The target is a DUF6314 domain-containing protein from Paracoccus.

Target sequence: MKGFDLSEFLGEWQVRRRISDAQTGLVTRFQGTAQISDNAFHETGMIQFQNQRLSSQRQYLLEWGDGVVEVRRPDGSPFITLEAQGIQRVVHHCGDDLYRGLFMFASNRRWAEIWTVQGPRKNYRSVSQYWR

Starting antibody Fv, with heavy (HC) and light (LC) chains each numbered sequentially: VH: DVQLQESGPSLVKPSQTLSLTCSVTGDSVRRYQWSWIRKFPGNRLEYMGYVRANGSAVYNPSLKSRISITRDTSKNQYYLDLNSVTTEDTATYYCANENRGYWGQGTLVTVSA VL: DIVLTQSPATLSVTPGNSVSLSCRASQSVSFFLHWYQQKSHESPRLLIKYTSTLESGIPSRFSGSGSGTDFTLSINSVETEDFGMYFCQQSHGNNFTFGGGTKLEIK

Structure prediction before any mutation:
Amino acid sequence: MKGFDLSEFLGEWQVRRRISDAQTGLVTRFQGTAQISDNAFHETGMIQFQNQRLSSQRQYLLEWGDGVVEVRRPDGSPFITLEAQGIQRVVHHCGDDLYRGLFMFASNRRWAEIWTVQGPRKNYRSVSQYWR
Amino acid sequence: DVQLQESGPSLVKPSQTLSLTCSVTGDSVRRYQWSWIRKFPGNRLEYMGYVRANGSAVYNPSLKSRISITRDTSKNQYYLDLNSVTTEDTATYYCANENRGYWGQGTLVTVSA
Amino acid sequence: DIVLTQSPATLSVTPGNSVSLSCRASQSVSFFLHWYQQKSHESPRLLIKYTSTLESGIPSRFSGSGSGTDFTLSINSVETEDFGMYFCQQSHGNNFTFGGGTKLEIK
Repeated sequence: MKGFDLSEFLGEWQVRRRISDAQTGLVTRFQGTAQISDNAFHETGMIQFQNQRLSSQRQYLLEWGDGVVEVRRPDGSPFITLEAQGIQRVVHHCGDDLYRGLFMFASNRRWAEIWTVQGPRKNYRSVSQYWR
Repeated sequence: DVQLQESGPSLVKPSQTLSLTCSVTGDSVRRYQWSWIRKFPGNRLEYMGYVRANGSAVYNPSLKSRISITRDTSKNQYYLDLNSVTTEDTATYYCANENRGYWGQGTLVTVSA
Repeated sequence: DIVLTQSPATLSVTPGNSVSLSCRASQSVSFFLHWYQQKSHESPRLLIKYTSTLESGIPSRFSGSGSGTDFTLSINSVETEDFGMYFCQQSHGNNFTFGGGTKLEIK
């Protein structure tokens, strides 16, 4: 394929997410929007869990390198690095928890991230879909 | 380690184009955001714009009709062009990677006839 | 544009005392608020990034707090080297702006 440029993903996105918790068997759903700007990923919307609806937001810092973007948590600590390729796997260790991610950049109008999180008190899978 | 250094004229006539160069050492202009910021007499700072890692630029809306920020990755430099200057453009001009704490020394540019 | 209003415009203080400088944003900037010091004839110096993260090499007497629209830079036990201008700056979105500054001067 042609060269892949992560900056093509700047702008506003619709988001739908499903989180499946293997320990409880419960499912959490999210729907909202995300903004990808030069410094940040910022997502807002509503979570639905067990007949409750709650507002939710999620933020990451973005630092753009040569053909990569470094994703950091709001406190500045490192999280993952995304490269200029359409399908890629990432790993992040947080204490005893292991985060395994799969990013799929189908086009500049559609992408997804899938996470499997495993730890002493966590065992869940998250599928997020982004479109515009 | 990282150093930024402005260069260009210190005196520009009204209606002309102000052109400045920022020379970067210790890092690559292919990475991060590289900015131009100016300080007016009276200690007011204005963020003029920046060039992205991909080479595209973002401008302060108040300047968008007359500003251009570009780069040359082979020389590891980036540039400011401000068209149609007036005496109100007299300021100290800084190149910066400000969120990483790097600033040039600043260069005073006076616009007068 | 997101307007950042700094107050007070001038703050006179005796060395050894503590001060707080305010920055208010006209709309939320989340935590994308940074603080700079600028002394006469020098370039700005980054003190605090992302509301509260102290930049490497900055004395621990500097601290930042706040969120959304209200932010504070605190200087515990001001030293003579701290006098000068202080600016807040926001980097929310892609139209970055500076506050008008607070001059910290010796009383």

All structures and binding outcomes here are computed, not measured.

## Mutant 1: HC Arg52→Met, LC Phe32→Leu

HC Arg52 forms a salt bridge with target Asp38 and rests against Leu10, while LC Phe32 lies against target Asn39 and Ala40. With Met and Leu in their places, predicted binding is far down on the starting design.

The model cannot place this mutant reliably. Methionine cannot replace arginine's charge, and leucine offers less surface than phenylalanine, so either loss could matter.

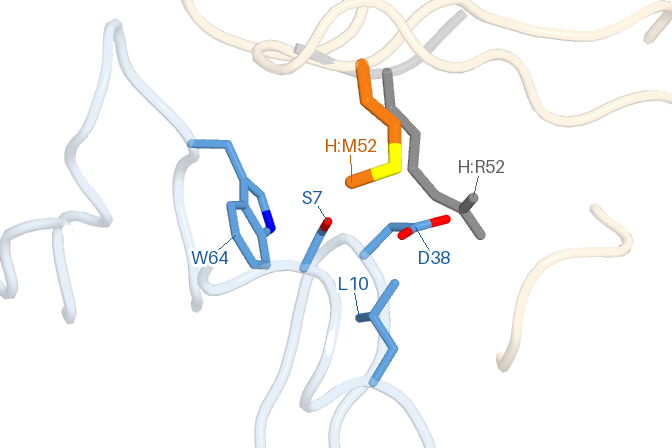
HC Arg52→Met, with the old side chain in gray, the new one in orange, and target Ser7, Leu10, Asp38 and Trp64 in blue. Only one of the repeated predictions is pictured each time, with dashes for its possible hydrogen bonds; a bond that most other predictions lack is treated as absent in the text.

## Mutant 2: HC Arg52→Lys, LC Ser91→Lys

Lysine replaces both HC Arg52, the partner of target Asp38, and LC Ser91, whose backbone hydrogen-bonds to target Asn39. Modelled engagement of the target wanes sharply.

Again the binding geometry is uncertain. Lysine keeps the charge at HC 52 but lacks arginine's flat, forked tip, which suits a carboxylate. Alternatively, the long side chain at LC 91 may not fit.

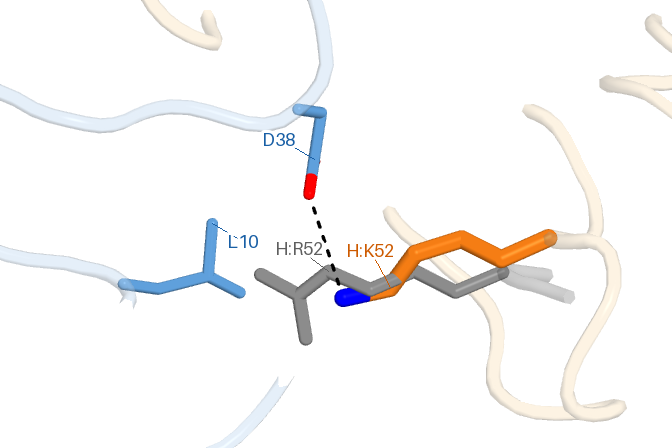
HC Arg52→Lys beside target Leu10 and Asp38.

## Mutant 3: HC Tyr32→Trp, HC Arg52→Phe

HC Tyr32 leans on target Glu63 and shares a backbone-to-backbone hydrogen bond with Trp64. It becomes Trp, while the salt-bridging HC Arg52 becomes Phe. Predicted binding deteriorates badly.

No dependable complex emerges. A phenyl ring is probably a poor partner for target Asp38, though the bulkier tryptophan may contribute.

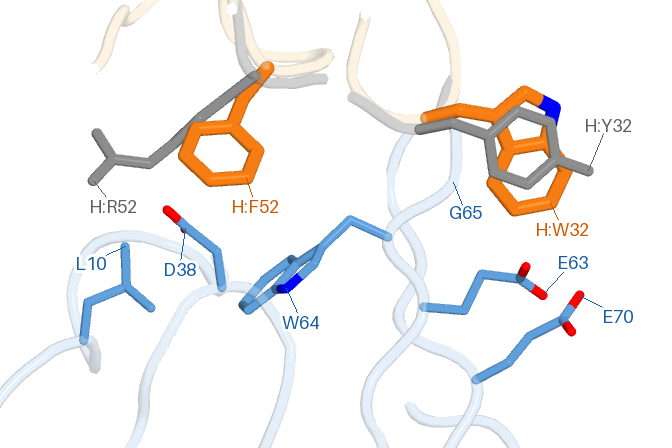
HC Arg52→Phe and Tyr32→Trp, laid onto the earlier design's pose, near target Leu10, Asp38, Glu63 and Trp64.

## Mutant 4: HC Tyr32→Asp, LC Phe31→Met

LC Phe31 spreads across target Gln59, Leu61 and Pro74, and HC Tyr32 sits against target Glu63. Changing them to Met and Asp, respectively, greatly hurts computed binding.

HC Asp32 keeps the backbone bond to target Trp64 but loses the contact with Glu63, whose negative charge may repel it. LC Met31 reaches target Leu61 and Pro74 but gives up Gln59.

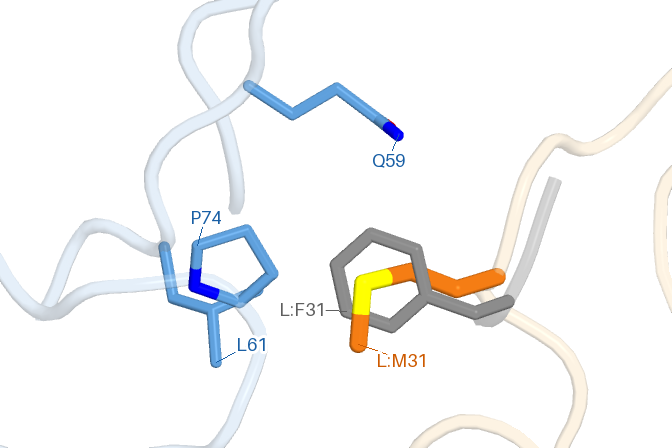
LC Phe31→Met with target Gln59, Leu61 and Pro74.

## Mutant 5: HC Arg100→Gly, LC Phe31→Leu

HC Arg100, which only grazes target Glu63, becomes Gly, and Leu replaces the LC Phe31 ring over target Gln59, Leu61 and Pro74. Predicted binding is steeply down against the best design so far, still the starting one.

HC Gly100 makes no lasting contact, and LC Leu31 retains only target Gln59. A new hydrogen bond from HC Gln33 to target Asn39 apparently cannot offset the lost packing, or perhaps a loop loosened by glycine.

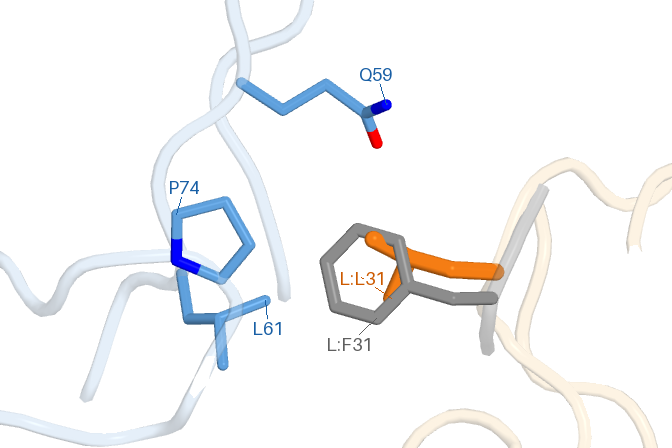
LC Phe31→Leu with target Gln59, Leu61 and Pro74.

## Mutant 6: LC Phe31→Leu, LC Asn94→Thr

The same LC Phe31→Leu now comes with Thr in place of LC Asn94, which just brushes target Asp38. Engagement of the target is expected to wane markedly.

LC Thr94 stays equally peripheral, and LC Leu31 again misses target Leu61 and Pro74. As the change shared with the previous mutant, leucine is the likelier cause, although it is not tested alone.

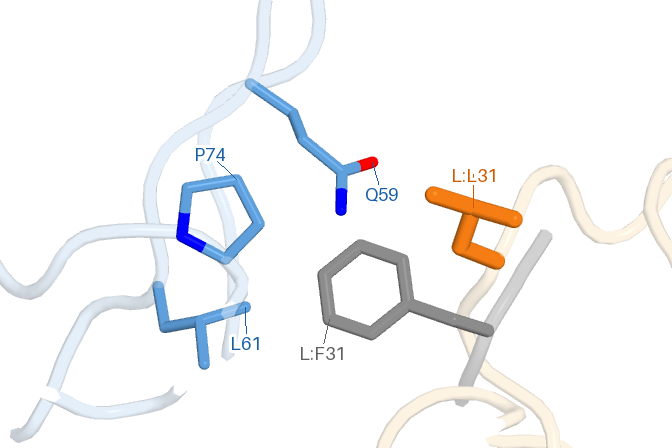
LC Phe31→Leu in this mutant, beside target Gln59, Leu61 and Pro74.

## Mutant 7: HC Tyr32→Leu, LC Phe31→Thr

These changes remove the HC Tyr32 ring from target Glu63 and the LC Phe31 ring from target Gln59, Leu61 and Pro74. Modelled binding deteriorates severely.

The placement is too uncertain to read contacts from. Shrinking both side chains plausibly leaves too little surface against the target.

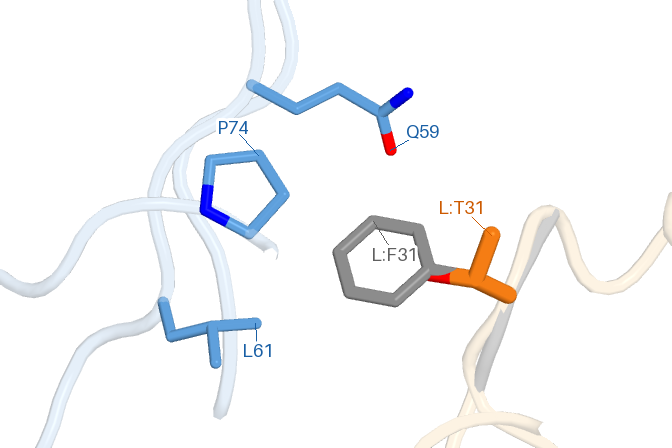
LC Phe31→Thr, laid onto the earlier design's pose, with target Gln59, Leu61 and Pro74.

## Mutant 8: HC Arg52→Leu, LC Phe32→Tyr

Leu replaces HC Arg52 opposite target Asp38, and LC Phe32, against target Asn39 and Ala40, gains a hydroxyl. The pair hurts predicted binding badly.

The model finds no convincing arrangement. Losing the arginine is the simplest explanation, so this says little about tyrosine at LC 32.

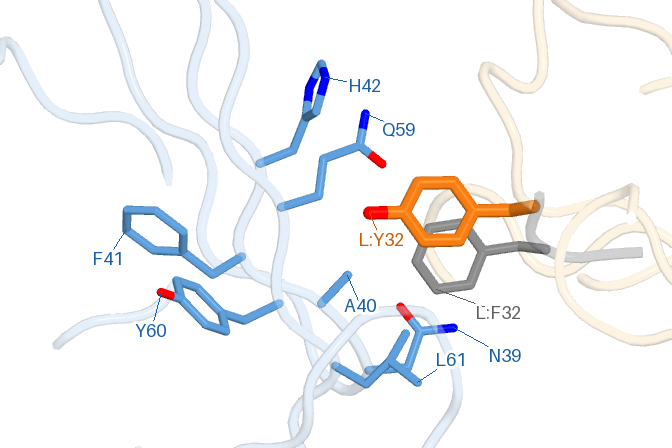
LC Phe32→Tyr among target residues including Asn39, Ala40, Gln59 and Leu61.

## Mutant 9: LC Ser30→Gln, LC Phe31→Ile

LC Ser30 hydrogen-bonds to target Gln59, and its neighbour LC Phe31 covers target Gln59, Leu61 and Pro74. With Gln and Ile there, predicted binding is up on the starting design. This becomes the best design so far, and both changes carry forward.

LC Gln30 keeps the bond to target Gln59 and also reaches His42, resting against it and hydrogen-bonding to it. LC Ile31 holds target Gln59 and Pro74, so a ring is not essential here. Glutamine's longer reach may explain the gain, but the two changes cannot be separated.

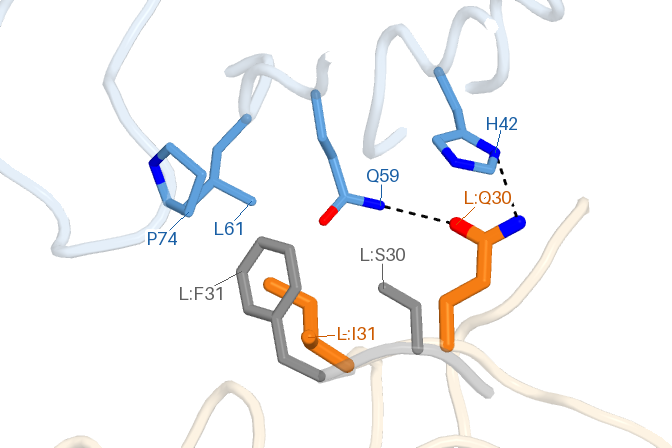
LC Ser30→Gln and Phe31→Ile with target His42, Gln59, Leu61 and Pro74.

## Mutant 10: HC Tyr50→Pro, HC Arg52→His

Both old residues press against target Asp38, HC Tyr50 with a hydrogen bond and HC Arg52 with its salt bridge. Computed engagement by the Pro and His variant wanes drastically relative to mutant 9.

No trustworthy structure results. Proline cannot donate a hydrogen bond and may distort the strand, while histidine is short and mostly neutral, so target Asp38 probably loses both partners.

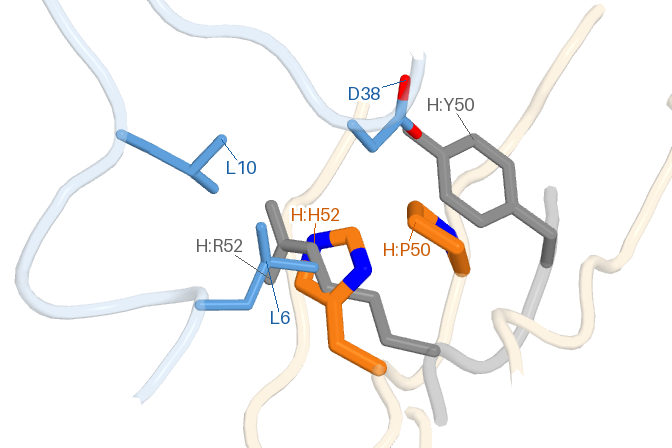
HC Tyr50→Pro and Arg52→His near target Leu6, Leu10 and Asp38.

## Mutant 11: HC Ala53→Ser, LC His92→Leu

HC Ala53 nestles against target Trp64, while LC His92 has no consistent contact with the target. After the changes to Ser and Leu, predicted binding improves, and both join the best design so far.

HC Ser53 stays against target Trp64 and adds a hydrogen bond to the Gly65 backbone. A small hydroxyl seems to suit that spot. LC Leu92 still has no steady contact, though an indirect contribution is possible.

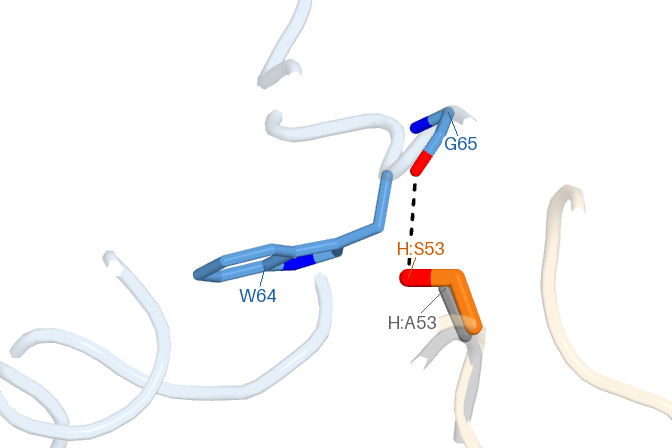
HC Ala53→Ser with target Trp64 and Gly65.

## Mutant 12: LC Ile31→Ala, LC Ser91→Val

In the best design so far, LC Ile31 rests on target Pro74, and the LC Ser91 backbone bonds to target Asn39. With Ala and Val substituted, modelled binding is far down.

LC Ala31 has no stable contact, LC Val91 only skims target Asn39, and the unchanged LC Phe32 loses its packing against target Asn39 and Leu61. Alanine is probably too short, and branched valine may displace its neighbours.

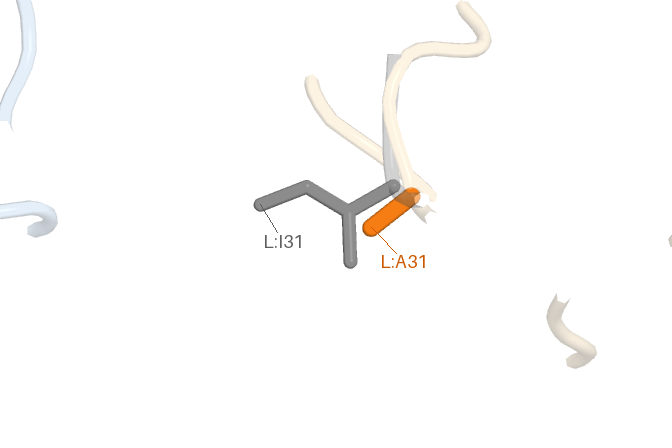
LC Ile31→Ala, with the old binder laid onto the new pose and no target residue close enough to draw.

## Mutant 13: HC Arg30→Leu, LC Phe32→Val

HC Arg30 forms a salt bridge with target Asp66, and LC Phe32 now spans target Asn39, Ala40 and Leu61. With Leu and Val in their places, predicted engagement wanes sharply relative to mutant 11.

HC Leu30 scarcely reaches target Asp66, and LC Val32 only brushes target Ala40. HC Arg31 also slips off target Gly65, although LC Ser91 gains a hydrogen bond to target Asn39. The lost charge and the lost ring are both plausible causes.

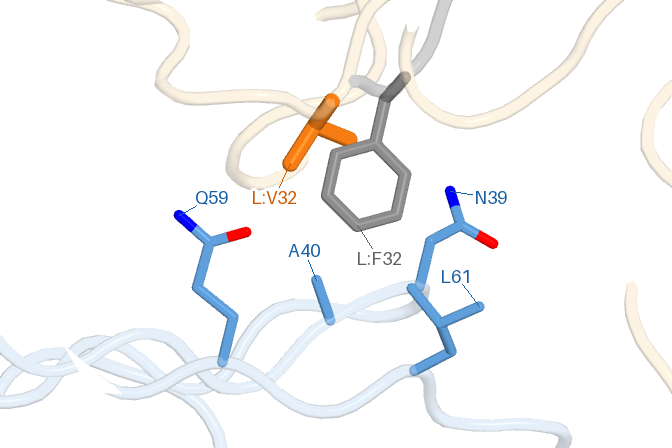
LC Phe32→Val with target Asn39, Ala40, Gln59 and Leu61.

## Mutant 14: HC Gln33→Met, HC Glu98→Thr

In the best design so far, HC Gln33 hydrogen-bonds to target Asn39, and HC Glu98 makes no persistent contact. Changing them to Met and Thr helps computed binding, and both are kept.

HC Met33 lies against target Asp38, while HC Asn99 now supplies a hydrogen bond to target Asn39. HC Thr98 has no steady contact either, but removing a negative charge may help against this acidic surface. Either change could be responsible.

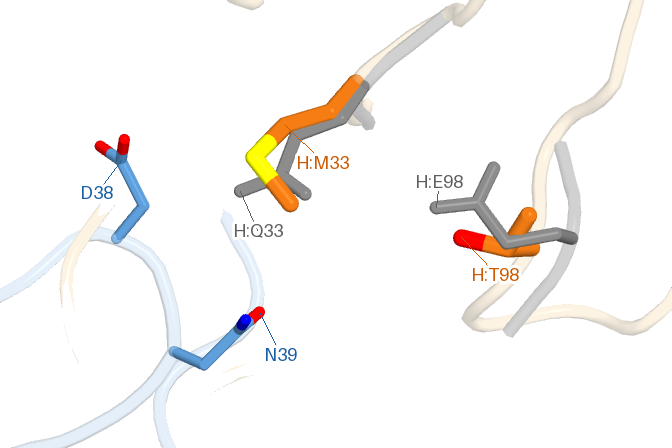
HC Gln33→Met and Glu98→Thr with target Asp38 and Asn39.

## What the predictions favor

Mutant 14 is the best design overall, with a confidently modelled interface and far better predicted binding than the start. It carries HC Gln33→Met, Ala53→Ser and Glu98→Thr, plus LC Ser30→Gln, Phe31→Ile and His92→Leu.

Final sequence: VH: DVQLQESGPSLVKPSQTLSLTCSVTGDSVRRYMWSWIRKFPGNRLEYMGYVRSNGSAVYNPSLKSRISITRDTSKNQYYLDLNSVTTEDTATYYCANTNRGYWGQGTLVTVSA VL: DIVLTQSPATLSVTPGNSVSLSCRASQSVQIFLHWYQQKSHESPRLLIKYTSTLESGIPSRFSGSGSGTDFTLSINSVETEDFGMYFCQQSLGNNFTFGGGTKLEIK

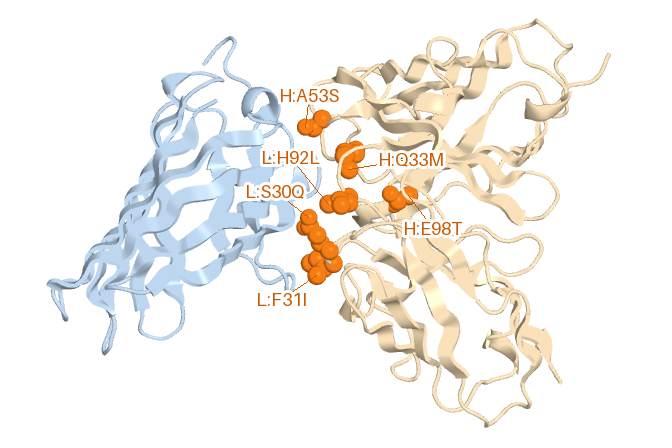
The final complex, with the target in pale blue, the binder in pale orange, and side chains that differ from the start as orange spheres.

Because the changes come in pairs, preferences at single positions are inferences. On the heavy chain, the predictions favor hydrogen-bond donors and positive charge facing the target's acidic residues. The clearest case is target Asp38, held by HC Arg52 and Tyr50 with Met33 alongside. The target stretch from Glu63 to Asp66 suits a tyrosine at HC 32, a small donor at HC 53, and arginines at HC 30, 31 and 100, the last ending up in a salt bridge with Glu63. HC Asn54 adds hydrogen bonds to target Asp5 and Ser7, and HC Asn99 to target Asn39.

On the light chain, they favor a long polar residue at LC 30 to reach target His42 and Gln59, paired with isoleucine at LC 31 against target Pro74. The rings of LC Phe32 and Tyr50 cover target Leu61, and the small LC Ser91 offers its backbone to target Asn39.

The predictions argue most consistently against replacing HC Arg52, even with lysine. They also disfavor trimming the ring at position 32 of either chain, enlarging LC Ser91, and treating hydrophobic residues at LC 31 as interchangeable.